Q: The target is a tetratricopeptide repeat protein from Actinomycetes: MTLAVRMLEGREPYDIYTWAQELFEGREYIEAGQVLEYLLEHHGSEPGLGEARELLARSYFHSAQLMRAVDTAHEILQGDPGNSYALLILVRSLQRAGRTDEALAAERLAAAYGVDVSRPGGSAAETG

The starting binder is a nanobody: QVQLVESGGGLVQPGGSLRLSCVDSRSGVNVLLSNWYRQAPGKERELVAALFETGVAIYADSVKGRFTISRDNAKNTVYLQMRDLKPEDTAVYYCNLLDSDGRGDEPWGQGTQVTVSS

In silico complex, binder last:
């Protein structure tokens, strides 16, 4: 159990999510992911946690936990098919992980939903 | 020589079940993504279900919980198990596969008609 997780005991889900957002904005992506993992483990059956799953996928992507980002993106798509954000993270995580065939399949799925996952000129600022 | 053959459609009452099959006559092809689409009269073709090589399945909201996509690699067959069928499921169903060459050539099959009517 990390130090951040010990500080979360007894907190409300919204406060935990806000803490993860602050960590993410501060570029503490591993820690943001750990806080979001706690949130989803203990409250994940509650409604309204779609944004937490998206932020978790972003946290994994930015901390180079690429296959975890892939898994999270798949989970989002199973609940919200065609989610453009999840499709983008899925494709980019697979590309960065060198999973060329899987990335092609993800690109085809994105195209089937009309989601453009091409990079707009190589900027990292558009990351999830 | 390369053919996707859909079958299993028919006329069924609301609440009924059907299992569609898509047989791929090719061999030695690595299938990366298996899809079922449907097209109702006057509407655009829509993705109903997708199955990644890894086993992850994605479903349209309109069929989630009622339809199941699966693949039997030994038989080169993709299935769509449809349960609790509704009139809005009436359409021609097509399967489509993305293979490992990744070219986007998509040999559509002839489709199989599903009609849900009392």
């Amino acid at each position: 159990m990390t130090l951040a997780v010990r500080m979360l005991e007894g907190r409300e889900p919204y406060d935990i999510y806000t803490w993860a957002q602050e960590l993410f904005e501060g570029r503490e992506y591993i820690e943001a992911g750990q806080v979001l993992e706690y949130l989803l483990e203990h409250h994940g059956s509650e409604p309204g946690l779609g944004e937490a799953r998206e932020l978790l996928a972003r946290s994994y992507f930015h901390s180079a936990q690429l296959m975890r980002a892939v898994d999270t993106a798949h989970e989002i798509l199973q609940g919200d098919p065609g989610n453009s954000y999840a499709l983008l993270i899925l494709v980019r995580s697979l590309q960065r992980a060198g999973r060329t065939d899987e990335a092609l399949a993800a690109e085809r799925l994105a195209a089937a939903y009309g989601v453009d996952v091409s990079r707009p000129g190589g900027s990292a600022a558009e990351t999830g | 020589q390369v053919q996707l053959v859909e079958s299993g459609g028919g006329l069924v009452q609301p609440g009924g079940s059907l299992r569609l099959s898509c047989v791929d006559s090719r061999s030695g092809v690595n299938v990366l993504l298996s899809n079922w689409y449907r097209q109702a009269p006057g509407k655009e073709r829509e993705l109903v279900a997708a199955l990644f090589e890894t086993g992850v399945a994605i479903y349209a909201d309109s069929v989630k919980g009622r339809f199941t996509i699966s693949r039997d690699n030994a038989k080169n067959t993709v299935y769509l198990q449809m349960r609790d069928l509704k009139p809005e499921d009436t359409a021609v169903y097509y399967c489509n596969l993305l293979d490992s060459d990744g070219r986007g050539d998509e040999p559509w099959g002839q489709g199989t008609q599903v009609t849900v009517s009392s």

How does it sit?

A: Structures and binding effects here are all computational predictions, not measurements. Numbering runs sequentially along each chain, without an antibody scheme.

The nanobody lies across two helices and a loop. In its CDR2, F52 covers target A105, A106 and L109, while I58 rests against target L77, Q78 and P81. Binder L32 and L33 in CDR1 and L98 in CDR3 line the target helix from D101 to R108. The framework contributes too: L47 meets target Y113, D61 meets target P81, and K64 hydrogen-bonds to the backbone of target Q78 and G79.

Q: Binder V56 leans on target H74. Is V56→R harmful or helpful?

A: Very harmful, by prediction. No reliable bound arrangement emerges. A long, charged arginine probably fits poorly where a compact valine meets the histidine ring.

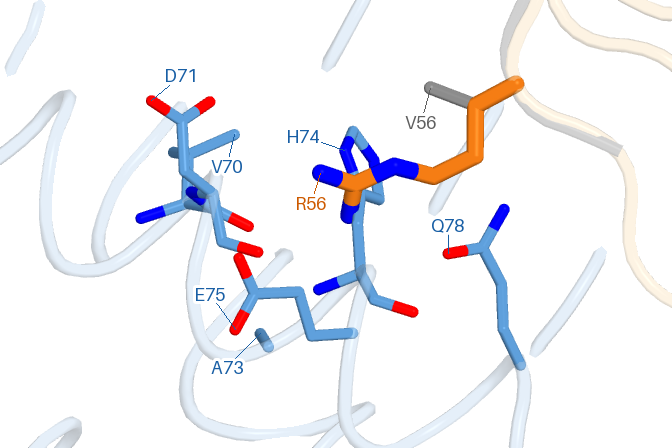
V56→R is overlaid on the earlier pose near target H74, E75 and Q78, with the old side chain gray, the new one orange and target residues blue. These views use one predicted model apiece and draw its polar contacts as dashes; the discussion ignores those that don't recur across predictions.

Q: Binder T54 sits against target E102. Tell me what T54→D does to affinity.

A: It lowers predicted affinity sharply, and the binder has no convincing placement. Repulsion between the new aspartate and that glutamate is a likely cause.

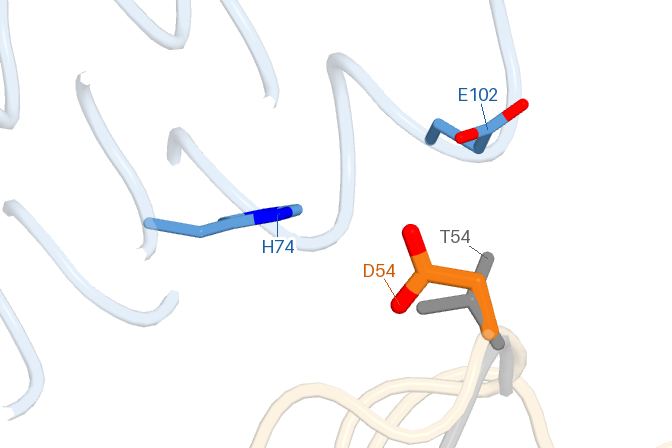
T54→D is overlaid on the earlier pose beside target H74 and E102.

Q: Suppose I introduce S100→A + E106→D, at CDR3 positions with no stable target contact. What happens to binding?

A: Predicted binding decreases greatly, with no dependable pose. The contacts don't explain this, and neither change can be singled out.

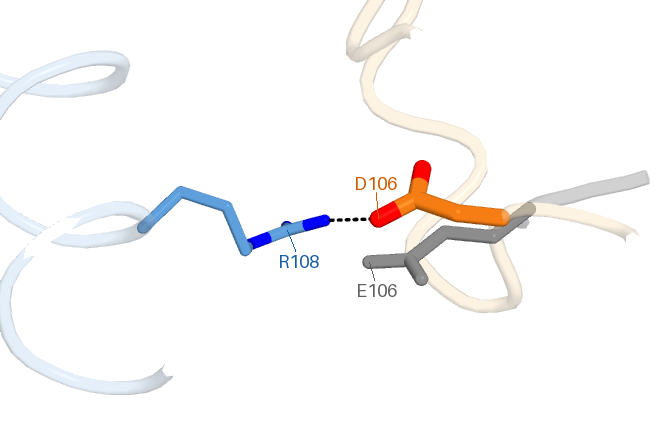
The E106→D change is shown with target R108.

Q: Binder N30 grazes target D101, and binder L32 rests on it. Is N30→R + L32→T harmful or helpful?

A: Strongly harmful, the prediction suggests, and the docking becomes uncertain. Arginine could in principle pair with the aspartate, but its bulk, or the loss of leucine's nonpolar surface, may outweigh that.

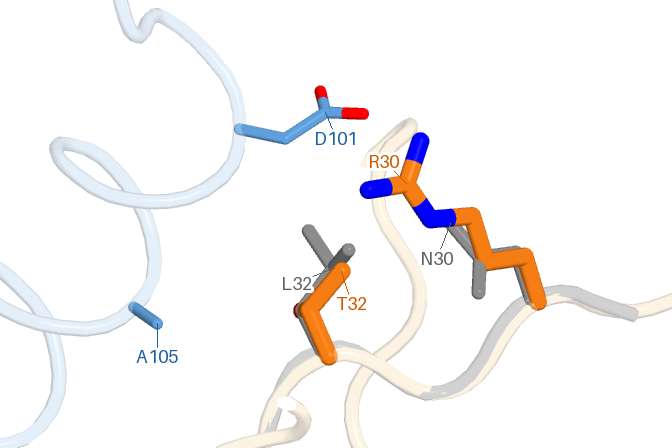
N30→R + L32→T is superimposed on the earlier pose near target D101 and A105.

Q: Binder A57 makes a backbone hydrogen bond to target Q78. What does A57→G do to affinity?

A: It leaves computed affinity about unchanged, so the starting design remains the incumbent, the best so far. The bond survives, presumably because it needs no side chain.

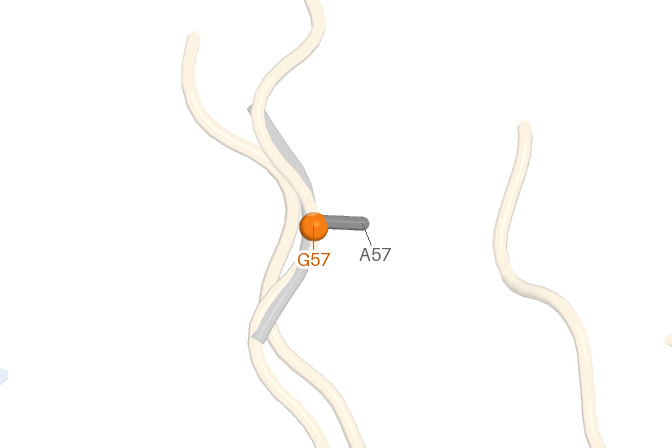
A57→G is shown with no target residue near enough to draw.

Q: Binder G102 and E106 have no lasting hold on the target. If I introduce G102→T + E106→D, what happens to binding?

A: Predicted binding increases, and this becomes the incumbent. Neither new residue makes a steady contact either. Replacing flexible glycine might settle CDR3, but the credit belongs to the pair. E106→D has now appeared in both a loss and a gain, so its own effect is unclear.

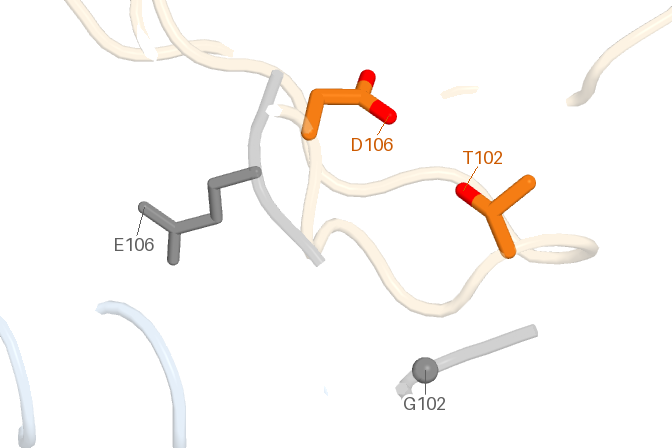
G102→T + E106→D is shown with the old binder overlaid on the new pose and no target residue within drawing range.

Q: Binder E53, in CDR2, also lacks a consistent contact. Is E53→S harmful or helpful?

A: Helpful, according to the prediction, and it joins the previous pair in the incumbent. Serine gains no stable contact. Removing a negative charge may suit a target patch that carries D101 and E102, though the contacts don't establish that.

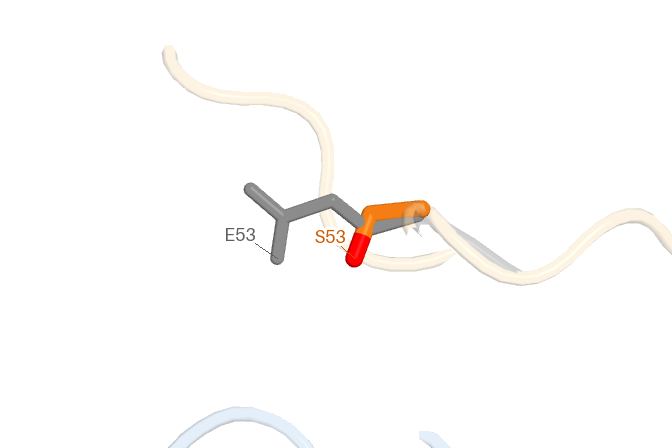
E53→S is shown with no target residue close enough to include.

Q: Binder I58 nestles against target L77, Q78 and P81, and binder Y59 brushes that proline. Tell me what I58→M + Y59→F does to affinity.

A: It lowers modelled affinity steeply, leaving no trustworthy pose. Flexible methionine may fill that patch less well than branched isoleucine, but this step alone cannot separate the changes.

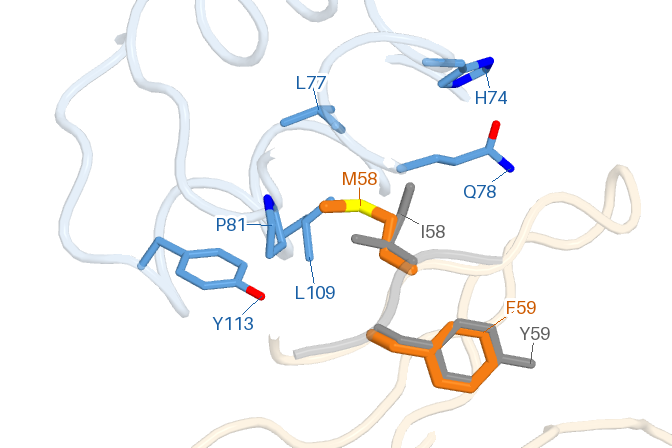
I58→M + Y59→F is overlaid on the earlier pose near target L77, Q78 and P81.

Q: Take A57→S + I58→L, where the alanine's backbone bonds to target Q78 and the isoleucine covers that same patch. What happens to binding?

A: Binding is expected to decrease greatly, and the binder cannot be placed with confidence. Leucine matches isoleucine in size but branches farther out, so shape may matter here. The serine could also contribute.

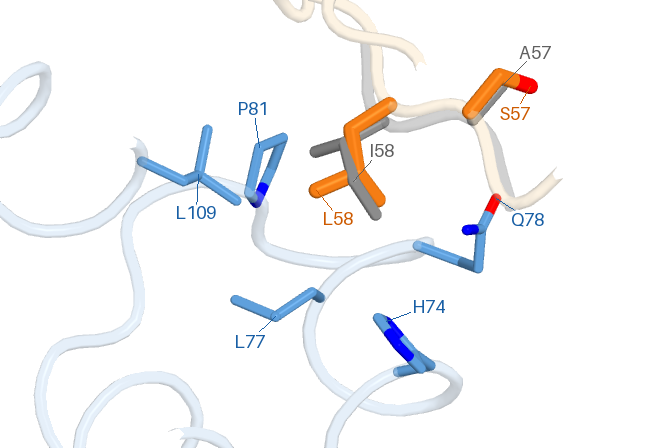
A57→S + I58→L appears beside target L77, Q78 and P81.

Q: In the incumbent, binder L32 contacts target D101 and L104. Is L32→I harmful or helpful?

A: Very harmful, as computed. Isoleucine keeps both contacts and adds target A105, but binder L98 loses its own contact with that alanine. Branching next to the backbone may disturb how these neighbors share the helix, so an added contact need not be a gain.

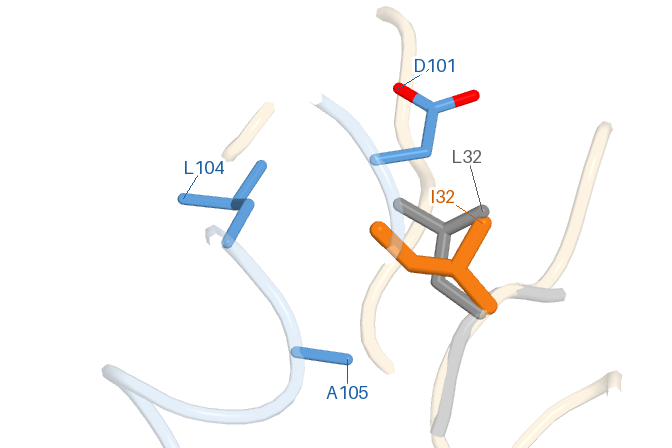
L32→I is shown against target D101, L104 and A105.

Q: Binder L98 lies on target L104, A105 and R108. What does L98→Q do to affinity?

A: It lowers predicted affinity a great deal, and no clear pose remains. Leucine probably suits the two nonpolar residues and the arginine's hydrocarbon stem, whereas a polar amide would give up water there for little return.

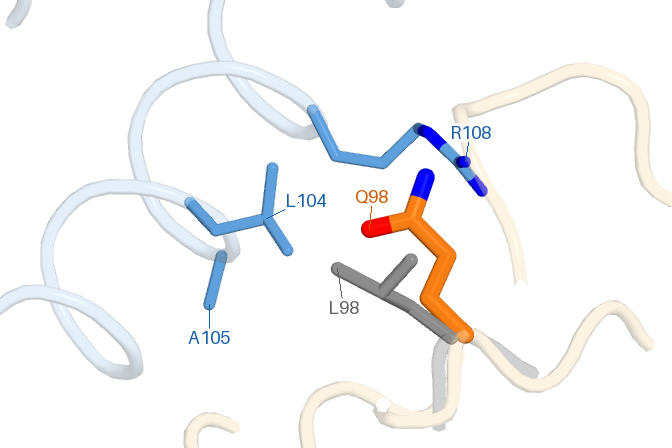
L98→Q is superimposed on the earlier pose at target L104, A105 and R108.

Q: Suppose I introduce Y59→F alone, where the tyrosine just brushes target P81. What happens to binding?

A: Predicted binding stays roughly put, and the incumbent stands. Phenylalanine keeps the same faint contact, so the hydroxyl seems dispensable. That points to I58→M as the likely cause of the earlier pair's loss.

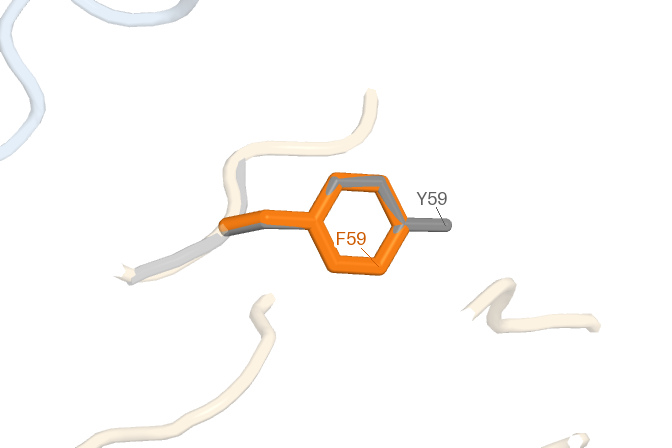
Y59→F appears with no target residue near enough to draw.

Q: Back to binder I58, on target L77, Q78 and P81. Is I58→F harmful or helpful?

A: Severely harmful, in the prediction, with no settled placement. The aromatic ring is probably too bulky or too flat. Being hydrophobic is apparently not enough at this position.

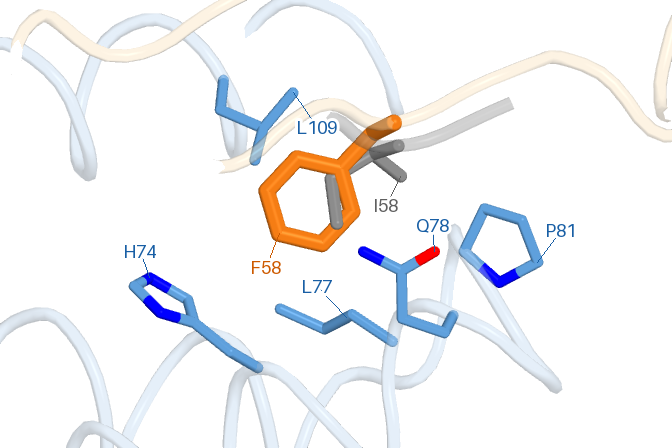
I58→F is shown among target H74, L77, Q78, P81 and L109.

Q: Binder T102 and D106 make no persistent target contact. Tell me what T102→V + D106→Q does to affinity.

A: It leaves expected affinity about the same, and neither change is kept. The new residues also lack steady contacts. This suggests the earlier gain doesn't strictly require threonine's hydroxyl or aspartate's charge.

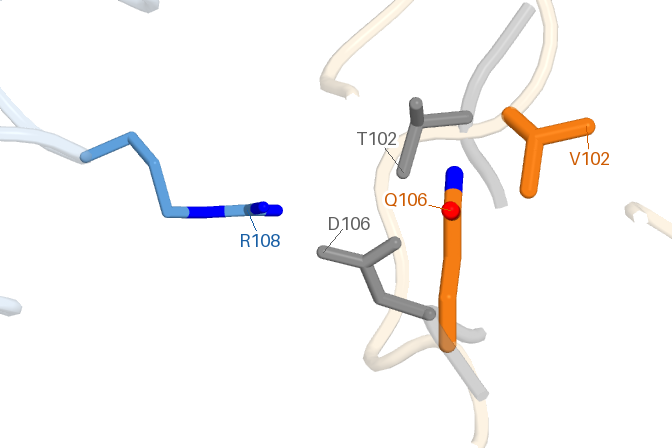
T102→V + D106→Q is shown with target R108.

Q: Binder F52 covers target A105, A106 and L109, while binder T54 now only skims target E102. With F52→W + T54→N, what happens to binding?

A: Modelled binding decreases sharply, and no credible pose appears. The small alanines may leave room for a phenyl ring but not tryptophan's larger one, although asparagine may share the blame.

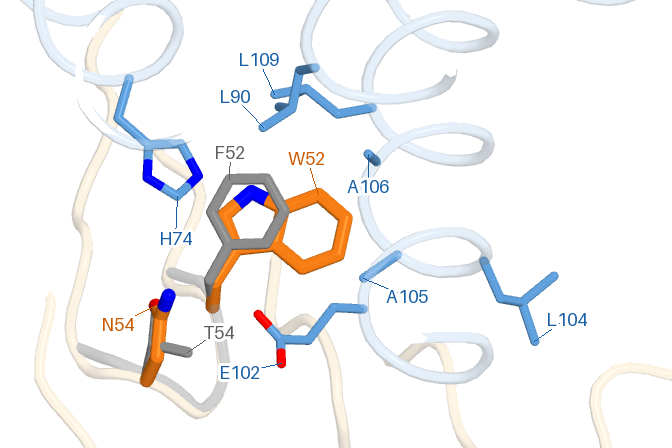
F52→W + T54→N is overlaid on the earlier pose near target E102, A105, A106 and L109.

Q: Returning to binder L32, against target D101 and L104, is L32→V harmful or helpful?

A: It is predicted to be very harmful, leaving the binder's position unresolved. Valine, like isoleucine and threonine, branches next to the backbone. All three variants fare badly, which suggests that leucine's more distant fork fits this helix better.

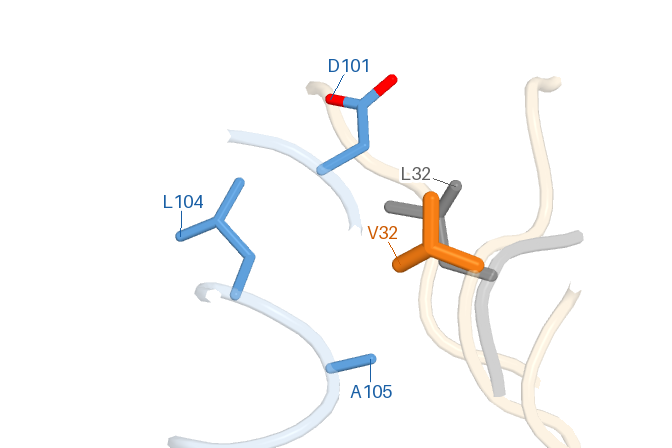
L32→V appears beside target D101, L104 and A105.

Q: Binder F52 sits on target A105, A106 and L109, and binder I58 on target L77, Q78 and P81. What does F52→Y + I58→V do to affinity?

A: It lowers computed affinity greatly, with no reliable docking. Tyrosine may push a hydroxyl into a nonpolar spot, and the shorter valine may leave a gap. Either or both could be responsible.

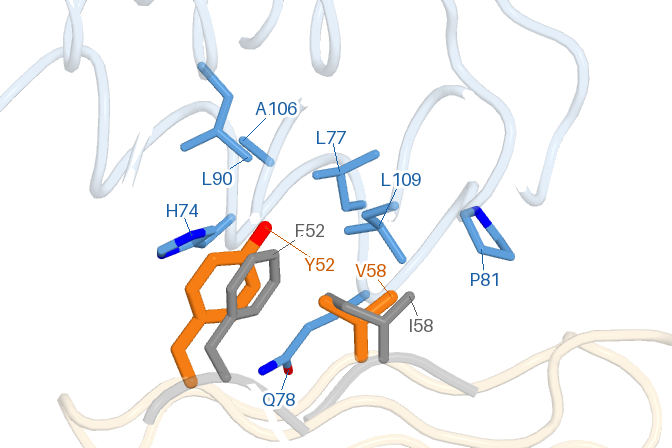
F52→Y + I58→V is shown with target L77, Q78, P81, A106 and L109.

Q: Binder N96 lightly touches target R108, and binder D106 has no regular target partner. If I introduce N96→T + D106→N, what happens to binding?

A: Predicted binding stays about level, so the incumbent holds. Neither new residue contacts the target steadily. Elsewhere, binder R103 now rests on target L104, and binder D105 forms a salt bridge with target R108. CDR3 seems to rearrange without a net benefit.

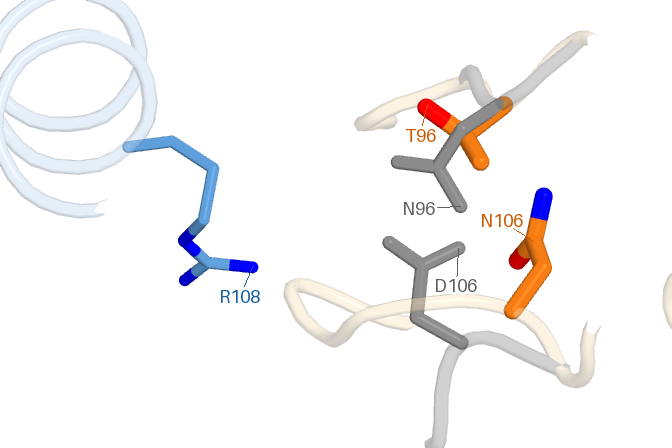
N96→T + D106→N appears with target R108.

Q: Which design is best overall?

A: The one carrying E53→S + G102→T + E106→D: QVQLVESGGGLVQPGGSLRLSCVDSRSGVNVLLSNWYRQAPGKERELVAALFSTGVAIYADSVKGRFTISRDNAKNTVYLQMRDLKPEDTAVYYCNLLDSDTRGDDPWGQGTQVTVSS

Its predicted binding is far better than the starting design's, with moderate confidence in the modelled interface. None of the changed residues touches the target steadily, so their benefit seems indirect. Compared with the start, binder L32 also reaches target L104, binder L33 reaches target L109, binder Y37 meets target A112, and binder L98 adds target L104 and A105.

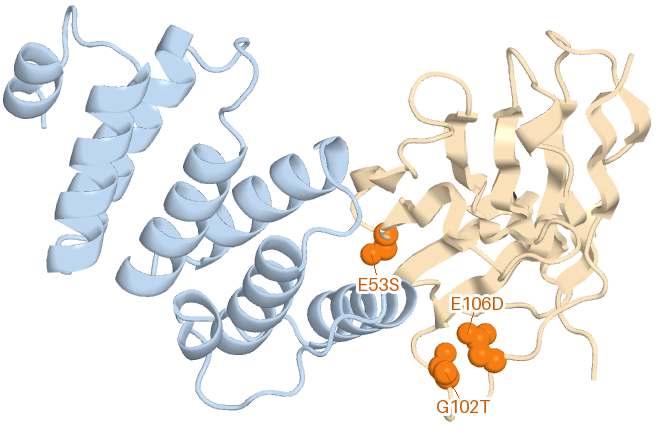
The whole final complex is shown with the target pale blue, the binder pale orange and the side chains that differ from the start as orange spheres.

Q: So what does this target want from a binder?

A: The predictions favor closely fitted nonpolar side chains on the binder: isoleucine at 58 for the patch around target L77 and P81, leucines at 32 and 98 along the helix bearing target L104, and compact valine at 56 against target H74. Phenylalanine at binder 52 also looks important, though its replacements come only in pairs. Hydrogen bonds from binder K64 and the backbone of binder A57 hold the region around target Q78.

They disfavor arginine at binder 56, aspartate at 54, a polar amide at 98, branching near the backbone at 32, and reshaping the side chain at 58. The predicted gains come from keeping that core intact and adjusting nearby loop positions, with a small neutral residue at binder 53 and the paired CDR3 changes at 102 and 106.